# A nanobody against a bacterial DUF4258 domain-containing protein

Target, a DUF4258 domain-containing protein: MVRYIYLTNYIAKIIKKLYIDLVSPIDFKSTKLNRDEAKKLISKIMTFFPGNIYFSRHSIQELRNDSLSTIDALNLLKSHDSKIHDEGELINGSFRYRLETSNILLVVAFREDGKGLTVITAWDKRKRTGEKT

Starting binder, a nanobody, with both chains numbered sequentially as shown: QVQLQESGGGLVEAGGSLRLSCLGSGLPVAFSDVGWFRQAPGKEREFVASIDSSGFRANYADSVKGRFTISRDNAKNTVYLQMSSLKPEDTAVYYCAGEDIDDDTVWGQGTQVTVSS

Folding the sequences together gives this model.
Amino acid sequence: MVRYIYLTNYIAKIIKKLYIDLVSPIDFKSTKLNRDEAKKLISKIMTFFPGNIYFSRHSIQELRNDSLSTIDALNLLKSHDSKIHDEGELINGSFRYRLETSNILLVVAFREDGKGLTVITAWDKRKRTGEKT
Amino acid sequence: QVQLQESGGGLVEAGGSLRLSCLGSGLPVAFSDVGWFRQAPGKEREFVASIDSSGFRANYADSVKGRFTISRDNAKNTVYLQMSSLKPEDTAVYYCAGEDIDDDTVWGQGTQVTVSS
């Protein structure tokens, strides 16, 4: 009984994954993710697609203004200690997510296929408390 | 349960070639993104190459572009890393990784590649 129930749940998950991937693929740019989903997707991108991390010109300037680099942002993206501040927020046609540690905040948006992301802005929280986008 | 097993490592002279294999069980690799990673002694594990689940798109670290090729054989549930023009700095334990059905990362146990000069 227990093994049968476990196997049917596993098969149902496979069928769901096939259906989504083949019939109705998710557009990660325009689909709202909760905190856990967004964090897991960032981890997947950093693991399998680390070359697909893009920085807007604005984010590079904001990092430089706080004496930080894109390497600091990449380390935050890889960090297991980072957390998603809020659920996704729709801005200018794409959902954005705030990822943070105690020191640094990033605002990111996912690429449509979920295999890349763009850092929209970033700053050192200790130097810029209260600045938001 | 999903398991990955690497094979094909060994000792090879600089300029030589090896092909690594990553055999999956418990979940077809056709449904997951699969990557190769390596870790040299005293260093962090680093990305080498990946192949995506849907578009057969390959991604490579700059240090291996043009020398390494990732490919997938779904009939054998296997992902390959063809390594050519090997250098001593390619010496490392090579790991493959994929995803289980819950999108959690699954790692193999690793295979040693040693490139002698």

Every structure and every binding effect described here is computed; none of it has been measured.

## CDR3 and the lysines of the target's helices

Q: Round 1 makes two mutations in the binder's CDR3, E99->D/T105->I. One shortens an acid and the other swaps a small polar residue for a greasy one. What happens to predicted binding?

A: E99->D/T105->I is a better predicted binder than the start, and both mutations are carried forward. E99 pairs with the target's K44 and also lies against F48. D99 gives up F48 but forms salt bridges with both K17 and K44. At 105, threonine only grazes F48, while isoleucine settles against S43, K44, T47 and F48. The binder's D103 also picks up a salt bridge with K44, as D33 loses its own. A likely reason for the gain is that isoleucine offers F48 more greasy surface than threonine does, though the round does not separate the two mutations.

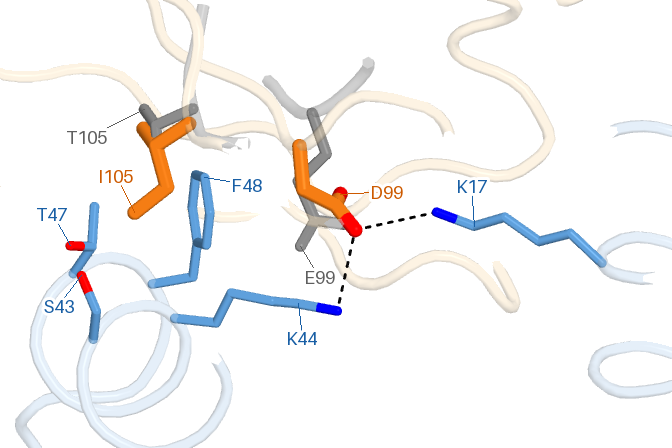
E99->D/T105->I in close-up, with the old side chains in gray, the new ones in orange and the target's K17, S43, K44, T47 and F48 in blue. Only one of the repeated predictions is pictured each time, with dashes for its possible hydrogen bonds; the discussion ignores those that don't recur across predictions.

Q: Round 2 stays in CDR3 with D99->W/D104->K. An acid becomes a large aromatic, and another acid becomes a base. Does the loop tolerate this?

A: Computed binding goes down by a large margin with D99->W/D104->K, so the running best stands. D99 had salt bridges with the target's K17 and K44; W99 rests on K44 and F48 but carries no charge to pair with a lysine. D104 had a salt bridge with K40, and K104 finds no lasting partner. The probable cause is charge: acids are removed from a lysine-rich surface, and a new positive charge is added.

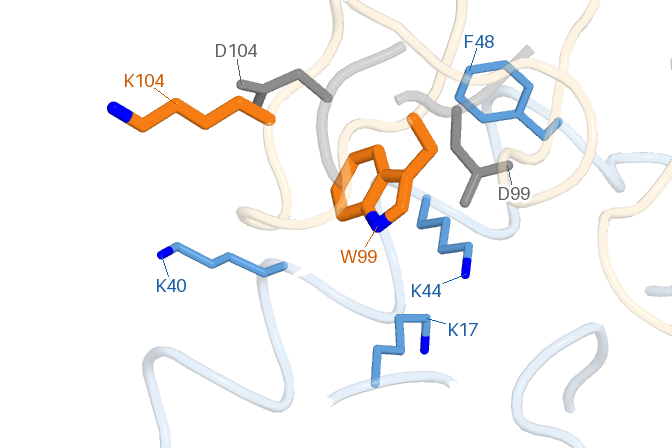
D99->W/D104->K in close-up, with the target's K17, K40, K44 and F48.

## All three loops around F48 and K115

Q: Round 3 spreads over the whole binding face: G35->R in CDR1, S50->D in CDR2, and A97->V/I105->L in CDR3. Can the binder absorb all four?

A: G35->R/S50->D/A97->V/I105->L is expected to hurt badly, and nothing is kept. The model no longer places the binder with confidence, so there are no new contacts to read. In the running best, G35 sits close to the target's F48, S50 hydrogen-bonds through its side chain to F48's backbone, and A97 and I105 both lie against F48. One plausible problem is the long, charged arginine in place of a glycine so near F48, but four mutations came together and none can be singled out.

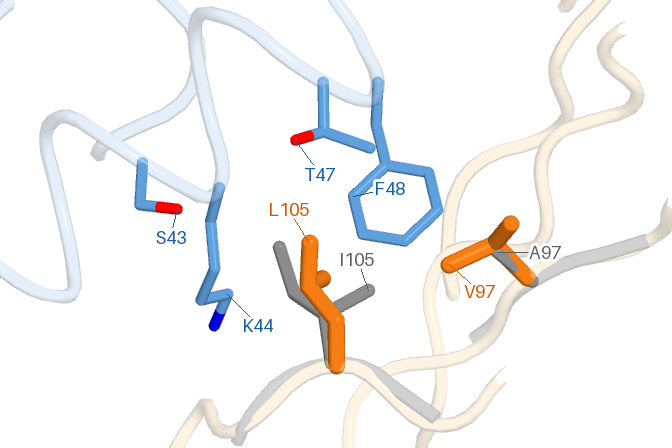
I105->L and A97->V laid onto the earlier design's pose, with the target's S43, K44, T47 and F48.

Q: Round 4 tries S53->E in CDR2 with D100->S in CDR3, adding an acid in one loop and removing one from the other. Is that an even trade?

A: S53->E/D100->S is a poorer predicted binder, and the running best is unchanged. The surprise is that E53 looks productive: serine's hydrogen bond to the target's K115 gives way to salt bridges with K17 and K115. At 100, the backbone hydrogen bond moves from K17 to K13. Meanwhile CDR1 shifts. G26 loses its backbone hydrogen bond to Y10, F31 trades L18 for K17, and P28 moves onto Y10 and K13. In CDR3, I101 leaves Y10. The contacts do not settle why the total falls; perhaps this rearrangement costs more than the new salt bridges return.

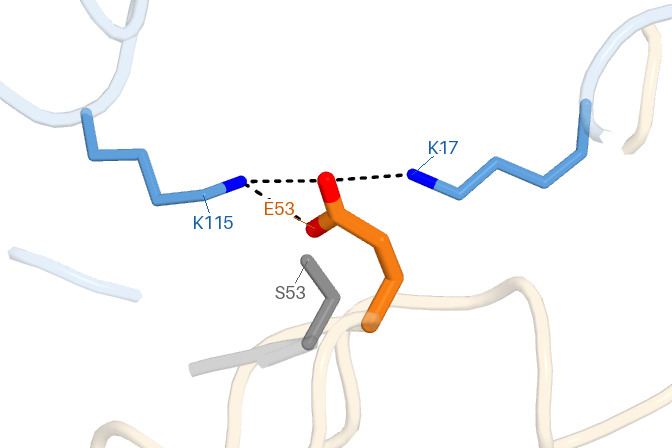
S53->E in close-up, with the target's K17 and K115.

Q: Round 5 pairs D33->I in CDR1 with D100->E in CDR3. The first replaces an acid with a greasy residue, and the second only lengthens an acid. How much does that matter?

A: A great deal: computed binding goes down sharply with D33->I/D100->E, and neither mutation is kept. I33 still lies against the target's F48 and F49, but the salt bridge from D33 to K115 is gone. E100 keeps the backbone hydrogen bond to K17. Elsewhere G26 loses its hydrogen bond to Y10, F31 leaves L18 and D52 leaves F49, while L27 gains Y10. The lost negative charge beside K115 is a reasonable suspect, though D100->E changed at the same time.

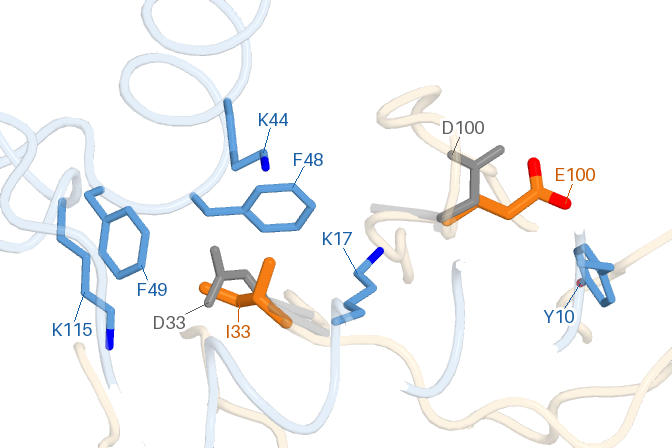
D33->I/D100->E in close-up, with the target's Y10, K17, K44, F48, F49 and K115.

## The CDR2 tip and the middle of CDR3

Q: Round 6 changes neighbors in two loops: S53->N/S54->R at the tip of CDR2 and I101->V/D102->N in CDR3. What do a longer CDR2 tip and a less acidic CDR3 do?

A: S53->N/S54->R/I101->V/D102->N is expected to help, and all four mutations join the running best. N53 hydrogen-bonds to the target's D21 as well as K115. R54, where serine had merely brushed K115, lies against D21 and hydrogen-bonds to its backbone. V101 keeps isoleucine's neighbors: Y10, K13 and I14. N102 replaces a salt bridge to K13 with a hydrogen bond and keeps the backbone hydrogen bond to K40. D103 gains contact with K40, and D52 loses K115. A basic arginine beside an acidic D21 is a sensible match, but the gain belongs to the set.

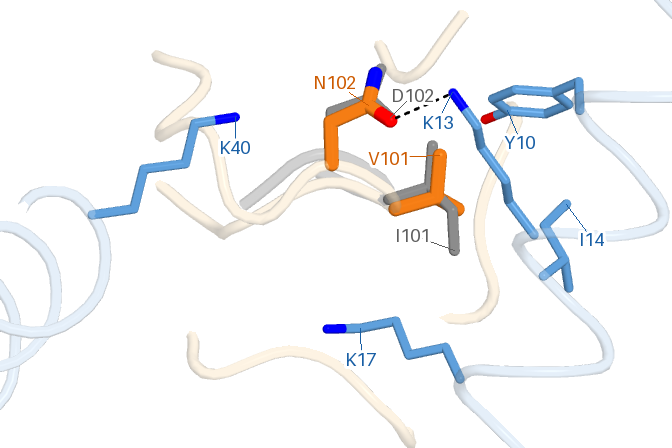
I101->V/D102->N in close-up, with the target's Y10, K13, I14, K17 and K40.

Q: Round 7 works on the same two loops with S50->N/D52->E in CDR2 and N102->G/D103->Y in CDR3. Can an aromatic stand in for an acid here?

A: This set, S50->N/D52->E/N102->G/D103->Y, is a poorer predicted binder, so the running best holds. CDR2 changes modestly: N50 keeps the hydrogen bond to the backbone of the target's F48 but no longer lies on its ring, and E52 adds a salt bridge with K115. CDR3 changes more. G102 loses the hydrogen bonds to K13 and K40, and Y103 gives up salt bridges with K17 and K44 to sit among F28, E37, K40 and L41. New pairings appear, D33 with K44 and D100 with K13, yet the total still falls. Tyrosine's lack of a negative charge for the lysines may be part of it.

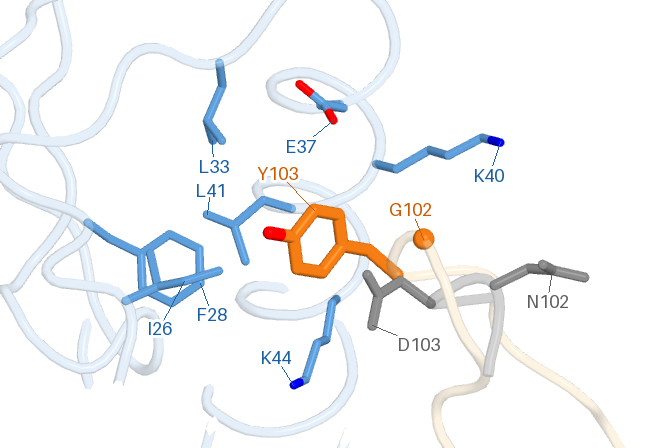
D103->Y/N102->G in close-up, with the target's I26, F28, L33, E37, K40, L41 and K44.

## CDR1 beneath the other loops

Q: Round 8 combines D33->F/V34->M in CDR1 with V101->W/I105->Q in CDR3. Three positions get bulkier side chains, and position 105 turns polar. Does the binder keep its footing?

A: Computed binding goes down heavily with D33->F/V34->M/V101->W/I105->Q, and none is kept. The predicted placement is too uncertain to yield contacts. What is at stake is clear from the running best: D33's salt bridge with the target's K115, V101's place against Y10, K13 and I14, and I105's against S43, T47 and F48. Polar glutamine is probably a weak replacement for isoleucine beside F48, but the round cannot say which mutation does the damage.

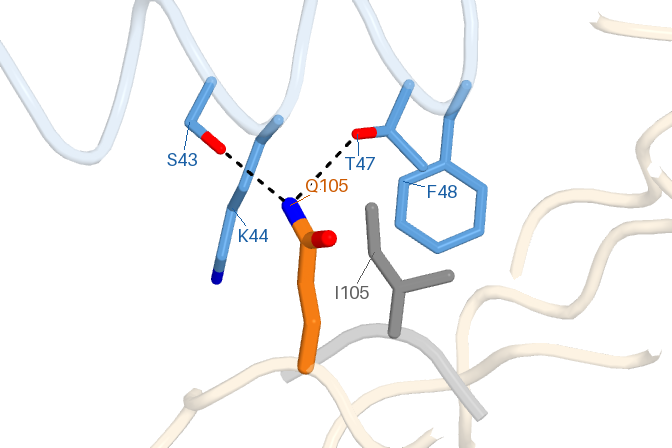
I105->Q in close-up, with the target's S43, K44, T47 and F48.

Q: Round 9 stays within CDR1: A30->S/D33->Y. Can a tyrosine, aromatic but also polar, take over from D33?

A: A30->S/D33->Y is expected to hurt, and the running best is kept. Y33 touches plenty of the target, lying against K44, F48, F49 and K115, but it has no salt bridge with K115. D52 takes up that salt bridge and leaves F49, N53 loses its hydrogen bond to K115, and F37 drops away from F48. Residue 30 meets nothing on the target before or after. The likeliest reading is that broader contact does not make up for the aspartate's charge, though A30->S was present too.

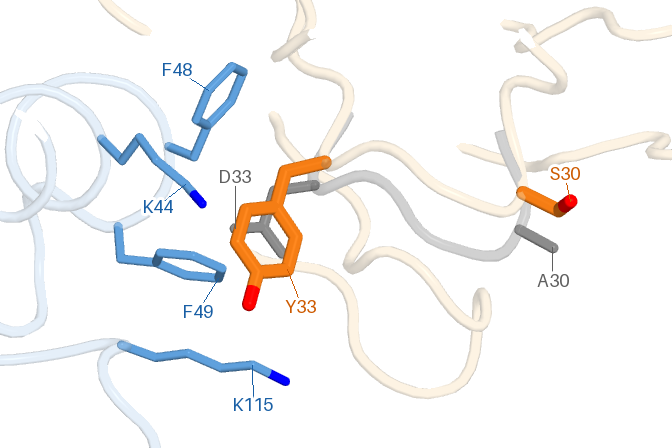
D33->Y/A30->S in close-up, with the target's K44, F48, F49 and K115.

Q: Round 10 sets G35->E in CDR1 beside D100->F in CDR3. Both residues make only light contact in the running best. Are they therefore free to change?

A: Apparently not: G35->E/D100->F is a much poorer predicted binder, and it is dropped. Once more the model finds no placement it trusts. G35 lies near the target's F48, and D100 lightly touches K17. Glutamate brings both bulk and charge to a spot held by the smallest residue, which may be the trouble, but D100->F could share the blame.

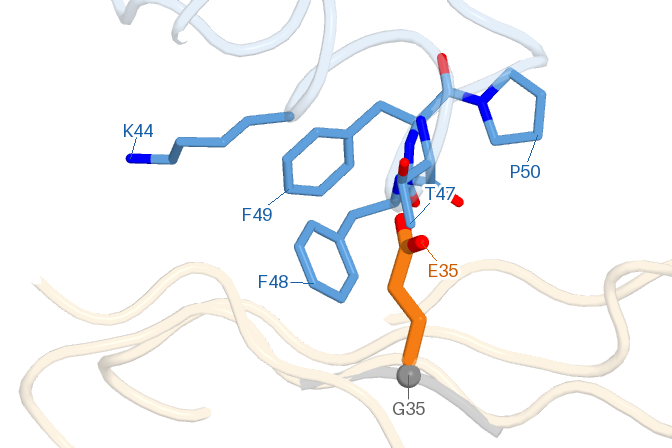
G35->E laid onto the earlier design's pose, with the target's K44, T47, F48, F49 and P50.

## The CDR2 tip with the end of CDR3

Q: Round 11 changes N53->W/R54->T/N59->G in CDR2 and I105->D in CDR3. Is there slack at these positions?

A: Computed binding goes down, again by a lot, with N53->W/R54->T/N59->G/I105->D, and the running best survives. The pose is not confidently predicted. The residues replaced include N53 and R54, which reach the target's D21, and I105, which lies against S43, T47 and F48; N59 only skims F49. A charged aspartate is a poor match for F48's greasy ring, which may explain part of the fall.

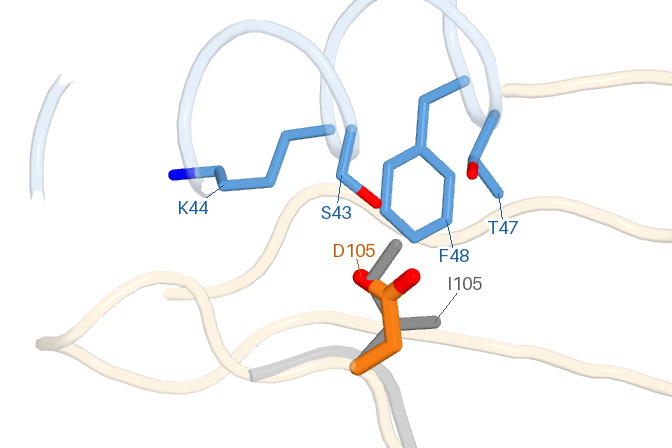
I105->D laid onto the earlier design's pose, with the target's S43, K44, T47 and F48.

Q: Round 12 returns to both loops with N53->R/R54->Q/D103->L/I105->N. Do these substitutes do any better?

A: N53->R/R54->Q/D103->L/I105->N is expected to hurt severely, and nothing carries over. There is no dependable pose, so only the old contacts can be discussed. D103 holds salt bridges with the target's K17 and K44, and leucine cannot form them. That loss is a fair suspect, but it arrives with three other mutations.

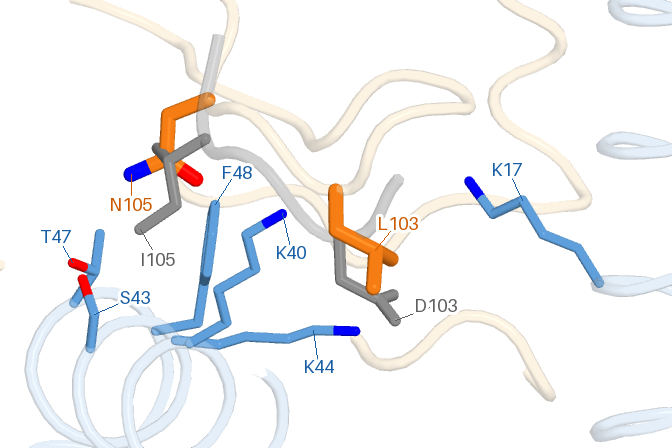
I105->N/D103->L in close-up, with the target's K17, K40, S43, K44, T47 and F48.

## CDR2 near R111, and its CDR1 neighbor

Q: Round 13 pairs V29->L in CDR1 with R57->S in CDR2. The second removes a positive charge that sits near one of the target's own. Does that pay?

A: Computed binding hardly moves with V29->L/R57->S, so the running best stays. Residue 29 has no lasting contact as valine or as leucine. R57 sits near the target's R111, an apparent clash of like charges, and S57 simply leaves the area empty. Why removing the mismatch brings no gain is not visible in the contacts.

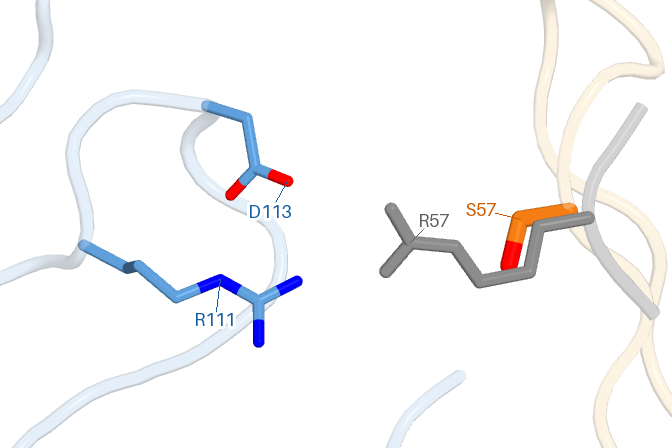
R57->S in close-up, with the target's R111 and D113.

Q: Round 14 keeps R57->S but joins it to D52->S, also in CDR2. Does losing an acid near K115 matter?

A: D52->S/R57->S comes out about level with the running best, which is retained. D52 rests on the target's F49 without a salt bridge to K115; S52 touches F49 and K115. S57 again contacts nothing, and D103 loses its touch on K40. With no salt bridge at D52 to lose, a small change is unsurprising.

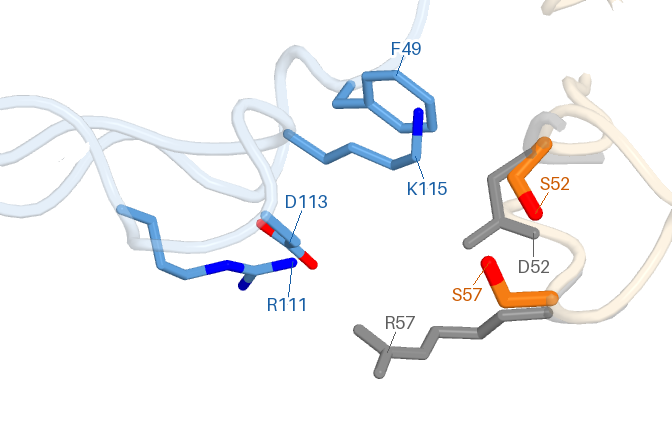
D52->S/R57->S in close-up, with the target's F49, R111, D113 and K115.

Q: Round 15 puts D33->W in CDR1 alongside S50->L in CDR2, so two polar residues give way to large, greasier ones. Does the nearby F48 welcome them?

A: D33->W/S50->L is a far poorer predicted binder, and the running best remains as it was. No reliable pose emerges. Lost from the running best are D33's salt bridge with the target's K115 and S50's hydrogen bond to the backbone of F48. Leucine's side chain cannot make that hydrogen bond, one likely cost among others.

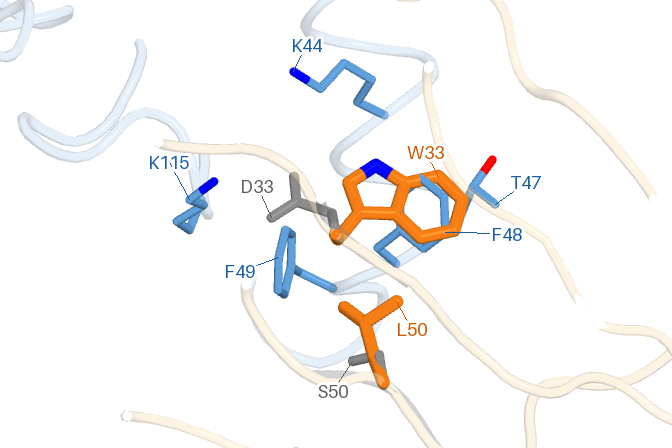
D33->W/S50->L laid onto the earlier design's pose, with the target's K44, T47, F48, F49 and K115.

The overall best is therefore the design from round 6, carrying E99->D/T105->I/S53->N/S54->R/I101->V/D102->N. It is predicted to bind far better than the start, with moderate confidence in its interface.

Best design: QVQLQESGGGLVEAGGSLRLSCLGSGLPVAFSDVGWFRQAPGKEREFVASIDNRGFRANYADSVKGRFTISRDNAKNTVYLQMSSLKPEDTAVYYCAGDDVNDDIVWGQGTQVTVSS

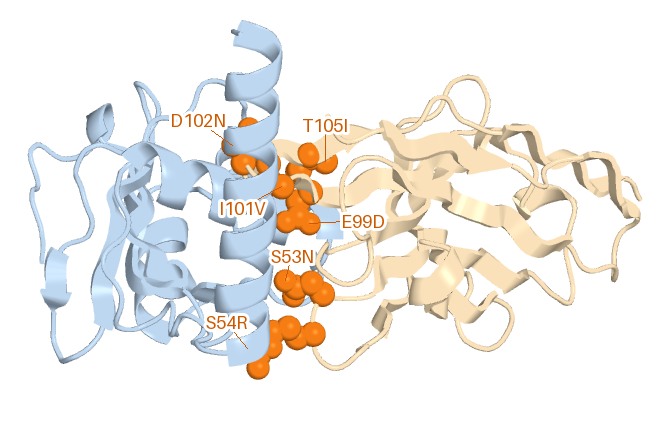
The whole final complex, with the target in pale blue, the binder in pale orange and the side chains that differ from the start as orange spheres.

## What this target wants from a binder

The predictions favor acids in CDR3 facing the target's lysines: D99 toward K17 and K44, D103 toward the same pair, and D104 toward K40. Replacing them with aromatic, greasy or basic residues always came with a loss. Not every acid is essential, since D102->N sits within a winning set.

D33 is best left as aspartate, near K115, F48 and F49. Isoleucine, phenylalanine, tyrosine and tryptophan all appeared in losing rounds, though never alone.

Around F48, the predictions favor isoleucine at 105, a small glycine at 35, and serine at 50 with its side-chain hydrogen bond. Leucine, glutamine, aspartate and asparagine at 105 all came in sets that fell badly, so the case for isoleucine is consistent but not isolated.

At the CDR2 tip, N53 and R54 suit D21, with N53 also reaching K115. By contrast, R57->S changed little in either pairing, and D52->S cost little beside it, so these positions seem to offer less to gain.

What to avoid, as far as these predictions go, is positive charge facing the lysines, bulk or charge at G35, and trading a salt bridge for mere surface contact. New contacts alone are no guarantee: S53->E gained salt bridges in a round that still lost.